# Recognition of an Hcp Tube Protein by a Minibinder

The target is Hcp, the tube protein of the type VI secretion system, from a Candidatus Rokubacteria bacterium. Its site consists mostly of β-strands, offering backbone for strand pairing beside a largely hydrophobic surface.

Target sequence: MAFDAFIKIGNIKGESTDLKHKDEIEVLSFSWGVIQPSQQGGRAAGRADVQDFTIVKRLDKSSPLLFAAACHGDHFNEATFTARKAGGTAVEFYKVTMSDVLVSSVRPGGSAGGETLPLEEVSLNFGALKIEVTPQDQEGKPGTPVAALCNSHR

Starting 72-residue minibinder: SGDAEYIRVDGSPDADPEEQLRQARKLIRNPTRLNLVIAAVILEILRFRGASPRIVREAEDLLREVEEKQAQ

The predicted pose of the binder on its target:
Amino acid sequence: MAFDAFIKIGNIKGESTDLKHKDEIEVLSFSWGVIQPSQQGGRAAGRADVQDFTIVKRLDKSSPLLFAAACHGDHFNEATFTARKAGGTAVEFYKVTMSDVLVSSVRPGGSAGGETLPLEEVSLNFGALKIEVTPQDQEGKPGTPVAALCNSHR
Amino acid sequence: SGDAEYIRVDGSPDADPEEQLRQARKLIRNPTRLNLVIAAVILEILRFRGASPRIVREAEDLLREVEEKQAQ
């Protein structure tokens, strides 16, 4: 992996042994999307629509808890996703903070992808999302973070 | 209006680096605060993946452009 990634969903424990992200859920890949309306057609443009945040993770001790949360419709006050460069730097270049979180789906992925443990896809719905990017300067030090906030249309 | 643009931030190893570059360039052409942050994320993913030296160089060039627009 080119980066290390972690997610904390409320107080659900994963299996991370990272010193800064102990007991968080290790994330193998992530995605989310934005639908931006066109200004064509003579109507006023609507607001951007932020889609669910989706992760791929190995099965771990969080898996039955996430499944139960999806089945019961449990809400969590906050989920925090963090990504940083692999290879020993401490710069967390990308952080996503989600508020009013619901586990909207849990989909087992099977082992056909060459992993030693089965994978699963987990999607999070949320009320608001904050995105932070922290660039590195020429000397590899963290620069000033830049952030944007977006409300979901629930 | 009926036409919407879907922009995807994709951290998977299967993501197409040319499509990610195209999306980042489009975001930079409409440089709202949100669009510049999204572009920066896409470009950092491309730089870390290192699909080819050309892709990495283009991502680095575009990151400088994003930082310049964010400072304005």
């Amino acid at each position: 992996m080119a980066f290390d990634a972690f997610i904390k969903i409320g107080n659900i424990k994963g299996e991370s042994t990272d010193l800064k992200h102990k007991d968080e859920i290790e994330v193998l890949s992530f995605s989310w999307g934005v639908i931006q309306p066109s200004q064509q057609g003579g109507r006023a443009a609507g607001r951007a629509d932020v889609q669910d945040f989706t992760i791929v993770k190995r099965l771990d001790k969080s898996s039955p808890l996430l499944f139960a949360a999806a089945c019961h419709g449990d809400h969590f006050n906050e989920a925090t996703f963090t990504a940083r460069k692999a290879g020993g730097t401490a710069v967390e270049f990308y952080k996503v903070t989600m508020s009013d979180v619901l586990v909207s789906s849990v989909r087992p992925g099977g082992s056909a992808g060459g992993e030693t443990l089965p994978l699963e896809e987990v999607s999070l719905n949320f009320g608001a999302l904050k995105i932070e990017v922290t660039p590195q300067d020429q000397e590899g030090k963290p620069g000033t973070p830049v952030a944007a906030l977006c409300n979901s249309h629930r | 209006s009926g036409d919407a643009e879907y922009i995807r931030v994709d951290g998977s190893p299967d993501a197409d680096p040319e499509e990610q570059l195209r999306q980042a360039r489009k975001l930079i052409r409409n440089p709202t605060r949100l669009n510049l942050v999204i572009a920066a994320v896409i470009l950092e993913i491309l730089r870390f993946r290192g699909a080819s030296p050309r892709i990495v160089r283009e991502a680095e060039d575009l990151l400088r452009e994003v930082e310049e627009k964010q400072a304005q």

All structures and binding effects described here are computed, not measured.

Strand 1 of the binder pairs with the target through backbone hydrogen bonds, from E5, I7, V9 and the adjoining loop residue G11 to target Q36, V34, W32 and F30, respectively. Binder helix 2 lies across the hydrophobic surface. Each mutant is made from and compared with the baseline, the best design so far, and its changes carry forward only if it improves on that design.

## The paired strand and the face of helix 2

The A4R/V37N mutant is predicted to bind the target far worse than the baseline. Binder A4 only grazes target I35 to S38, whereas binder V37 rests on target I131, V146 and A148. The mutant cannot be placed reliably. Burying a polar amide among those nonpolar groups is a plausible cost, though A4R may contribute.

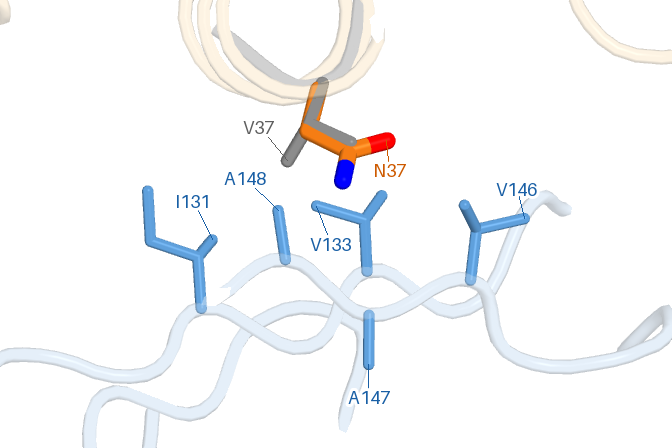
Binder change V37N, with the old side chain gray, the new one orange, and target residues including I131, V146 and A148 blue. Here and below, any dashes link polar atoms that lie close in one sampled model; the text follows the consensus of the predictions, so the two can differ.

R8F with V37A brings a predicted loss of affinity. Binder R8, on strand 1, lies only lightly against target S31 to G33, and the mutant's contacts are uncertain. Alanine keeps position 37 nonpolar but may be too short to fill valine's place; its effect cannot be separated from that of R8F.

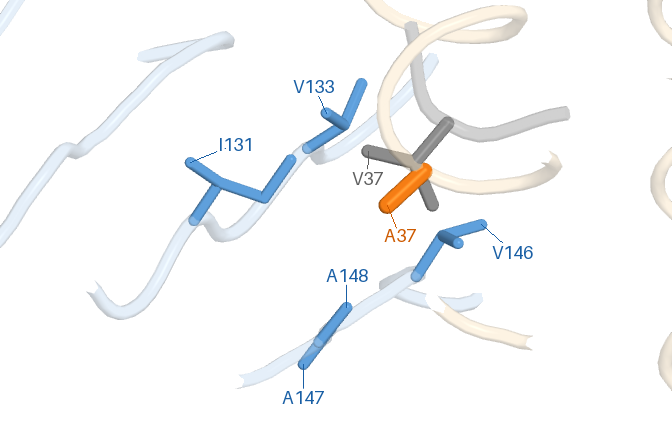
Binder change V37A beside target I131, V146 and A148.

What E5A and R47H do to predicted binding is weaken it greatly. Binder E5 pairs with target Q36 through its backbone, which alanine could also do, and binder R47 in helix 2 has no lasting target contact. No dependable complex emerges, and the old contacts do not explain the loss.

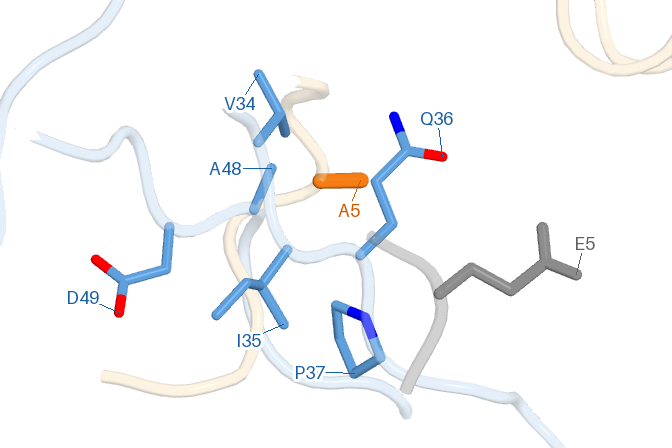
Binder change E5A, laid onto the earlier design's pose, near target I35, Q36 and P37.

The predicted affinity conferred by R8I and E44G trails that of the baseline. Binder R8 is peripheral, while E44 in helix 2 leans on target F93. The new arrangement is unresolved, but glycine removes that side chain and tends to loosen helices, either of which might matter.

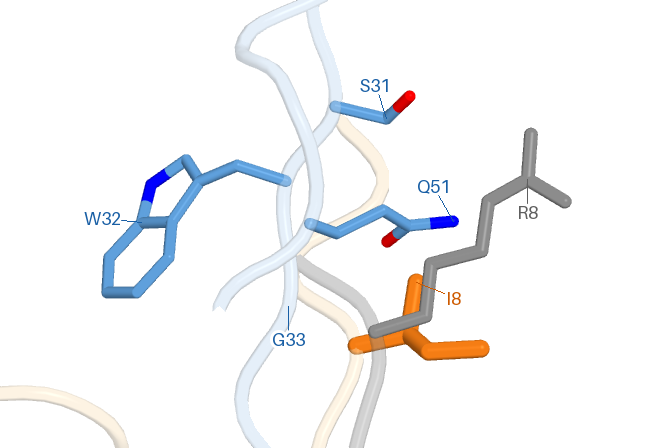
Binder change R8I near target S31, W32, G33 and Q51.

With E44N and L63A, the binder is expected to hold the target about as well as before, so neither change is kept. Binder N44 still meets target F93, suggesting that a negative charge is dispensable here. Position 63 in helix 3 stays out of steady contact. Elsewhere, binder D3 gains a backbone hydrogen bond to target S38 and binder E67 reaches target P135, without evident benefit.

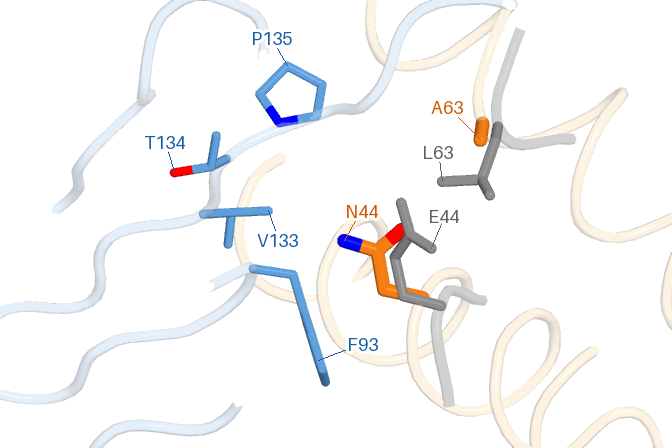
Binder changes E44N and L63A, with target F93, V133 and P135.

V9A with I38L produces a large loss of predicted affinity. In the baseline, binder V9 and I38 converge on target W32 from strand and helix. No reliable model of the mutant complex is available, but shortening one side chain and shifting the branch of the other could spoil the fit around the indole ring.

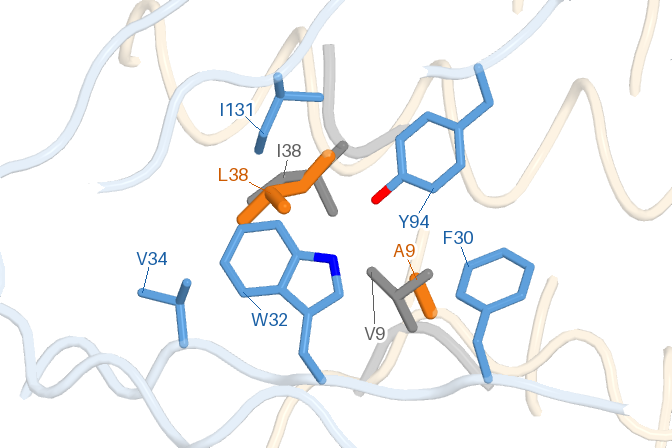
Binder changes V9A and I38L around target F30, W32 and Y94.

The effect of D10W and E44V is to weaken predicted binding. Binder D10 only skirts target F30 and S31, binder E44 touches target F93, and where their replacements settle is unclear. A bulky tryptophan on the strand or a β-branched valine in the helix could be responsible.

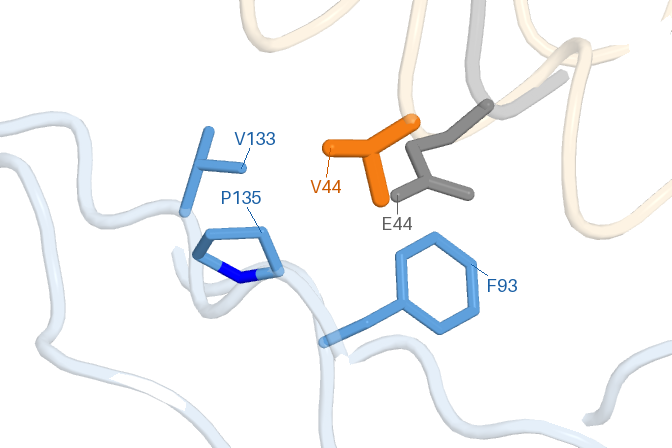
Binder change E44V beside target F93, V133 and P135.

The computed affinity of the D10H/V37A mutant falls far below the baseline's, and its binding geometry is uncertain. Alanine again trims the side chain that fits against target I131, V146 and A148. The repeated loss suggests that valine's bulk matters, while its greater size here implies that the accompanying changes also play a part.

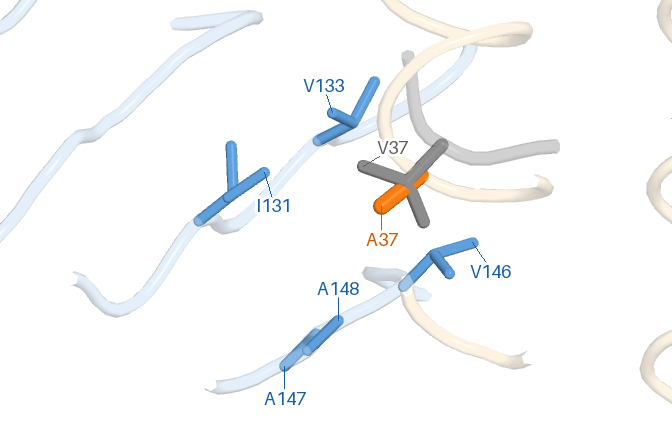
Binder change V37A among target I131, V133, V146 and A148.

The I7S/F48E mutant is predicted to bind far worse. In the baseline, binder I7 lies against target Q36, and binder F48 against target K85 and F93. The mutant has no trustworthy pose. Both changes replace hydrophobic surface with polar groups, and any attraction between glutamate and target K85 appears insufficient to compensate.

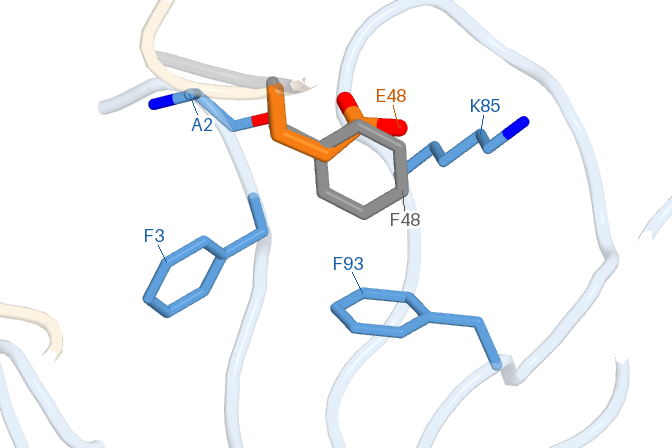
Binder change F48E, laid onto the earlier design's pose, near target F3, K85 and F93.

E5S with E44R gives a loss in computed affinity, with no well-defined complex. Serine could in principle keep the backbone bond to target Q36, and arginine could lie against target F93 as glutamate does, so the baseline contacts offer no clear explanation.

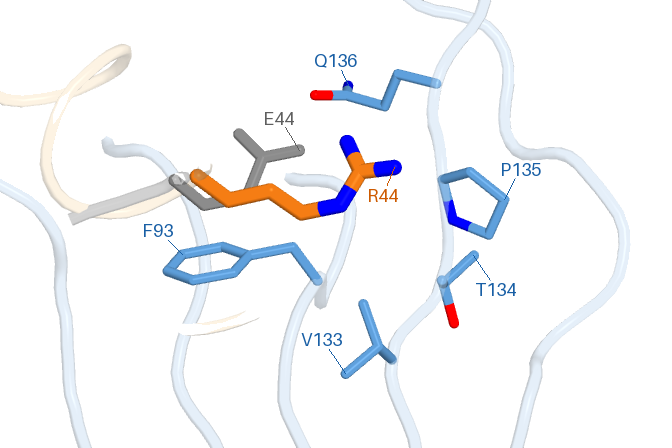
Binder change E44R near target F93, P135 and Q136.

## Around the target's aromatic cluster

What Y6L and L46V do to predicted binding is strengthen it, and this mutant becomes the baseline. On strand 1, binder Y6 covers target G33 and I35, whereas L6 touches only G33. Binder position 46 has no persistent target contact before or after, but binder V9 now reaches target Y94. A small adjustment between strand and helix may improve the fit, although neither change can be credited alone.

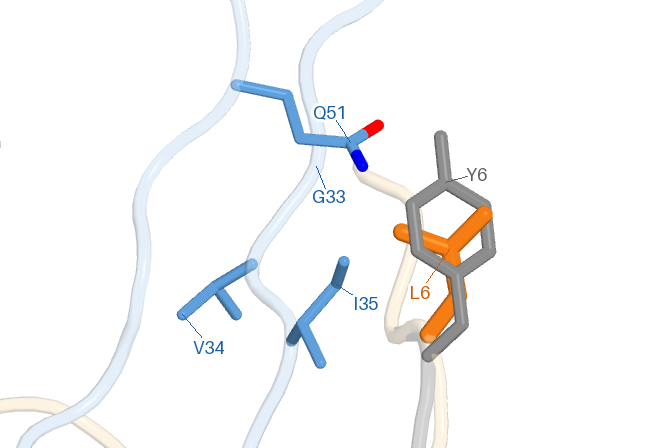
Binder change Y6L beside target G33, V34 and I35.

The modelled affinity conferred by G2S and V41F trails the new baseline by a wide margin. Binder position 2, in a loop, remains uninvolved. Binder V41 sits against target Y94 and V133; phenylalanine keeps Y94 but trades V133 for target F30, and binder V9 loses its contact with Y94. The ring may be too large for this central position.

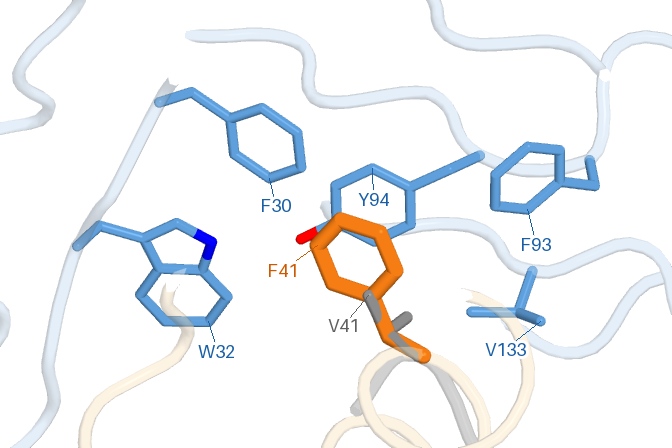
Binder change V41F among target F30, Y94 and V133.

The N30R/E44Y mutant is predicted to bind the target far better, and both changes join the baseline. In the binder loop, N30 only brushes target Q39, while R30 rests against it. Binder Y44 keeps glutamate's contact with target F93, extends to target V133 and P135, and hydrogen-bonds to the backbone of target Q136. Binder V37 also gains target A147. Tyrosine seems well suited, with a ring for the nonpolar surface and a hydroxyl for the backbone beyond it, but R30 may share the credit.

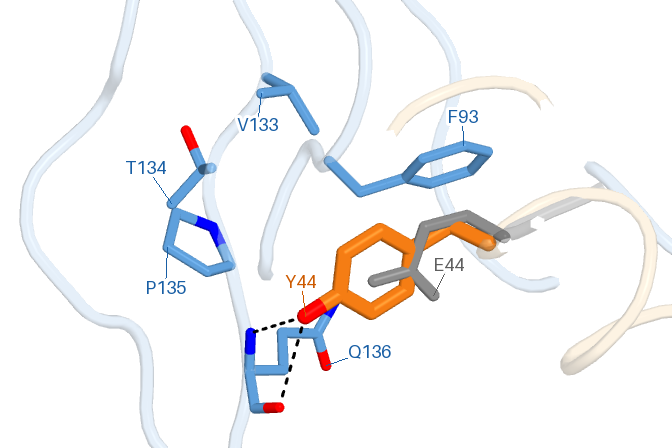
Binder change E44Y with target F93, V133, P135 and Q136.

Y44H with R49Q leads to a predicted affinity loss. Binder H44 retains target F93 but gives up V133, P135 and the bond to Q136, and binder I45 also slips from F93. Further along helix 2, Q49 keeps arginine's contact with target F3 and adds target A2. The likelier cause is that histidine, though aromatic, lacks tyrosine's reach.

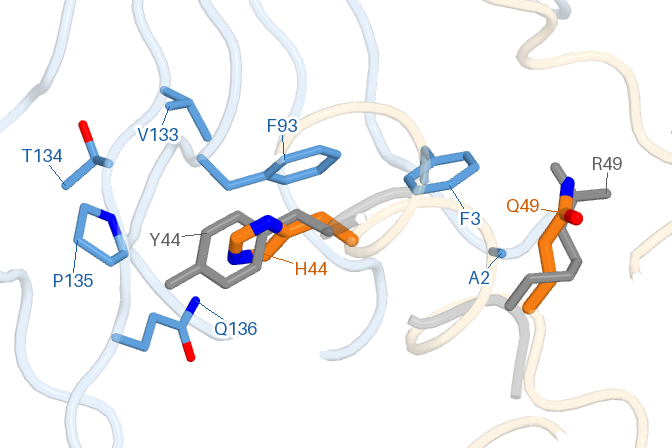
Binder changes Y44H and R49Q, with target A2, F3, F93 and P135.

## The strand and helix contacts and their flanking loop

E5D and L34M leave predicted binding about as it is, and are not carried forward. Binder D5 preserves the backbone pairing with target Q36, and binder M34, early in helix 2, lies on target A148 and C150 just as leucine does. Conserving the acid at one position and the hydrophobic chain at the other appears sufficient.

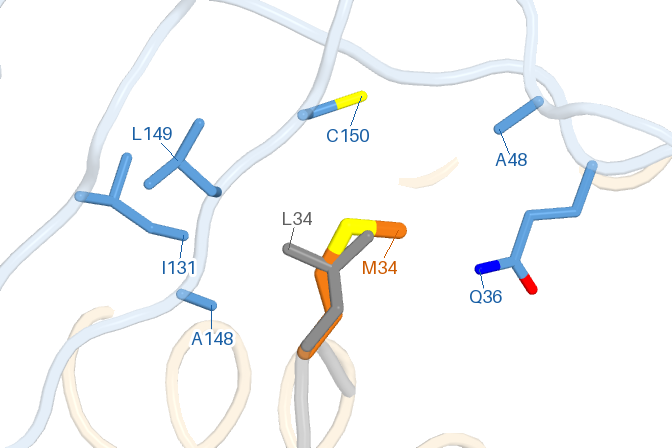
Binder change L34M near target I131, A148 and C150.

The expected affinity of the I7K/V9I mutant falls short of the baseline's. Both positions keep their backbone bonds, and binder I9 meets target W32 and Y94 as valine does. Binder K7, however, loses isoleucine's side-chain contacts with target V34 and Q36, and the hydrogen bond from binder N35 to Q36 disappears. Together with the I7S mutant, this suggests that position 7 needs hydrophobic packing as well as backbone pairing.

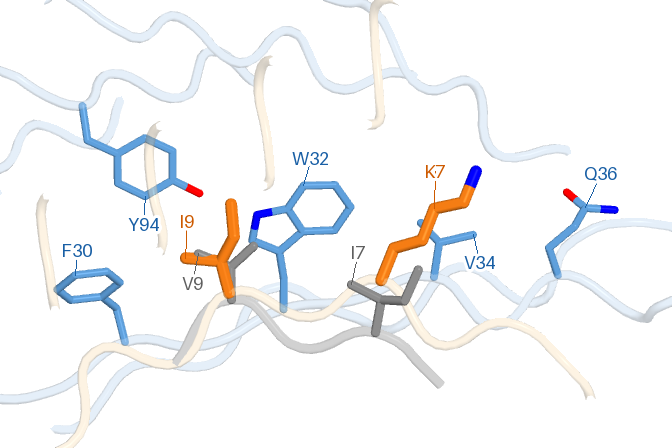
Binder changes V9I and I7K beside target W32, V34, Q36 and Y94.

With V41F and F48N, the design is predicted to bind far worse. Binder F41 adds target F30 and V96 to valine's partners, Y94 and V133, while binder N48 keeps target K85 but loses target F3 and F93. Binder I7, V9 and L34 also lose their packing against target Q36, Y94 and A148, respectively. Crowding at position 41 and the missing ring at 48 may both contribute: a larger residue can gain local contacts while the wider interface loosens.

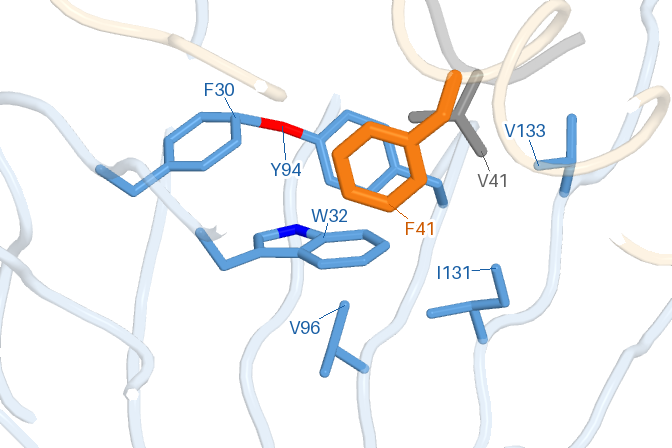
Binder change V41F with target F30, Y94, V96 and V133.

S12A with L27M results in a large predicted loss of affinity. Binder loop position 12 grazes target S29 and F30 with either side chain, and position 27 in helix 1 makes no stable target contact. Binder I7 and N35 lose their contacts with target Q36, and binder I45 parts from target F3, although binder D3 gains a backbone bond to target S38 and binder L6 reaches target I35. Contacts at the changed positions do not explain the loss, which may arise indirectly through the binder's fold.

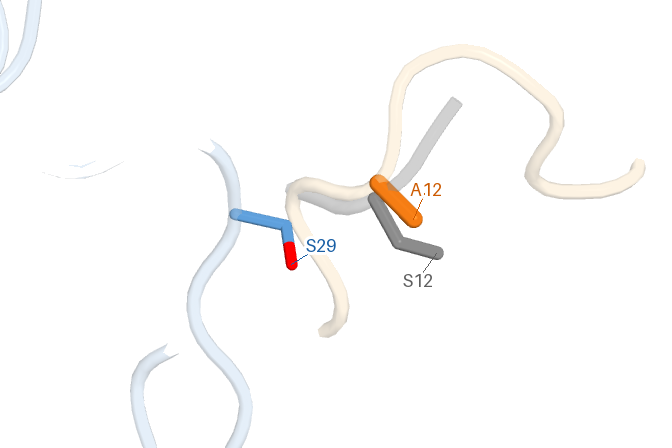
Binder change S12A beside target S29.

## The assembled interface

The best design overall carries Y6L, N30R, E44Y and L46V. Its interface is modelled with confidence, and it is predicted to bind far better than the starting design.

Final sequence: SGDAELIRVDGSPDADPEEQLRQARKLIRRPTRLNLVIAAVILYIVRFRGASPRIVREAEDLLREVEEKQAQ

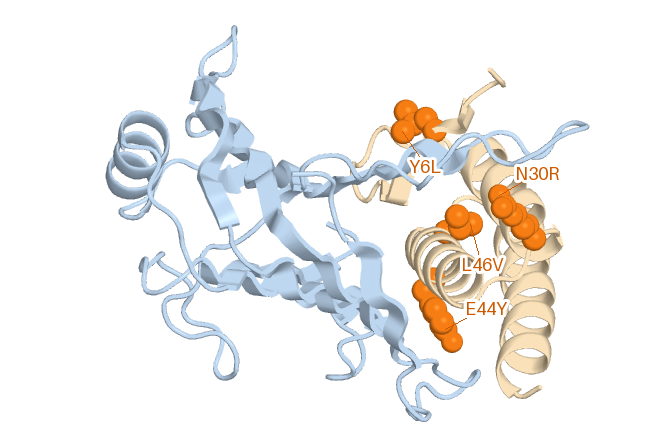
The whole final complex, with the target pale blue, the binder pale orange, and side chains that differ from the start as orange spheres.

The predictions favor a binder that pairs a strand with target F30 to S38 and supports that pairing with aliphatic side chains: binder I7 against target V34 and Q36, and binder V9 and I38 against target W32. Binder N35 adds a hydrogen bond to target Q36, and either acidic residue appears acceptable at binder position 5.

Along binder helix 2, they favor leucine or methionine at 34, compact valines at 37 and 41, and hydrophobic I45 and aromatic F48 against target F3 and F93. Tyrosine at 44 spans from target F93 to the backbone of Q136. It is favored together with binder R30, as L6 is with V46, and the evidence supports these as pairs.

Since every mutant combines changes, the cautions are also inferences. The predictions argue against polar replacements at binder positions 7, 37 and 48, smaller side chains at 9 and 37, and a bulky ring at 41. They also warn against assuming that residues with little target contact, such as binder S12 and L27, are free to vary.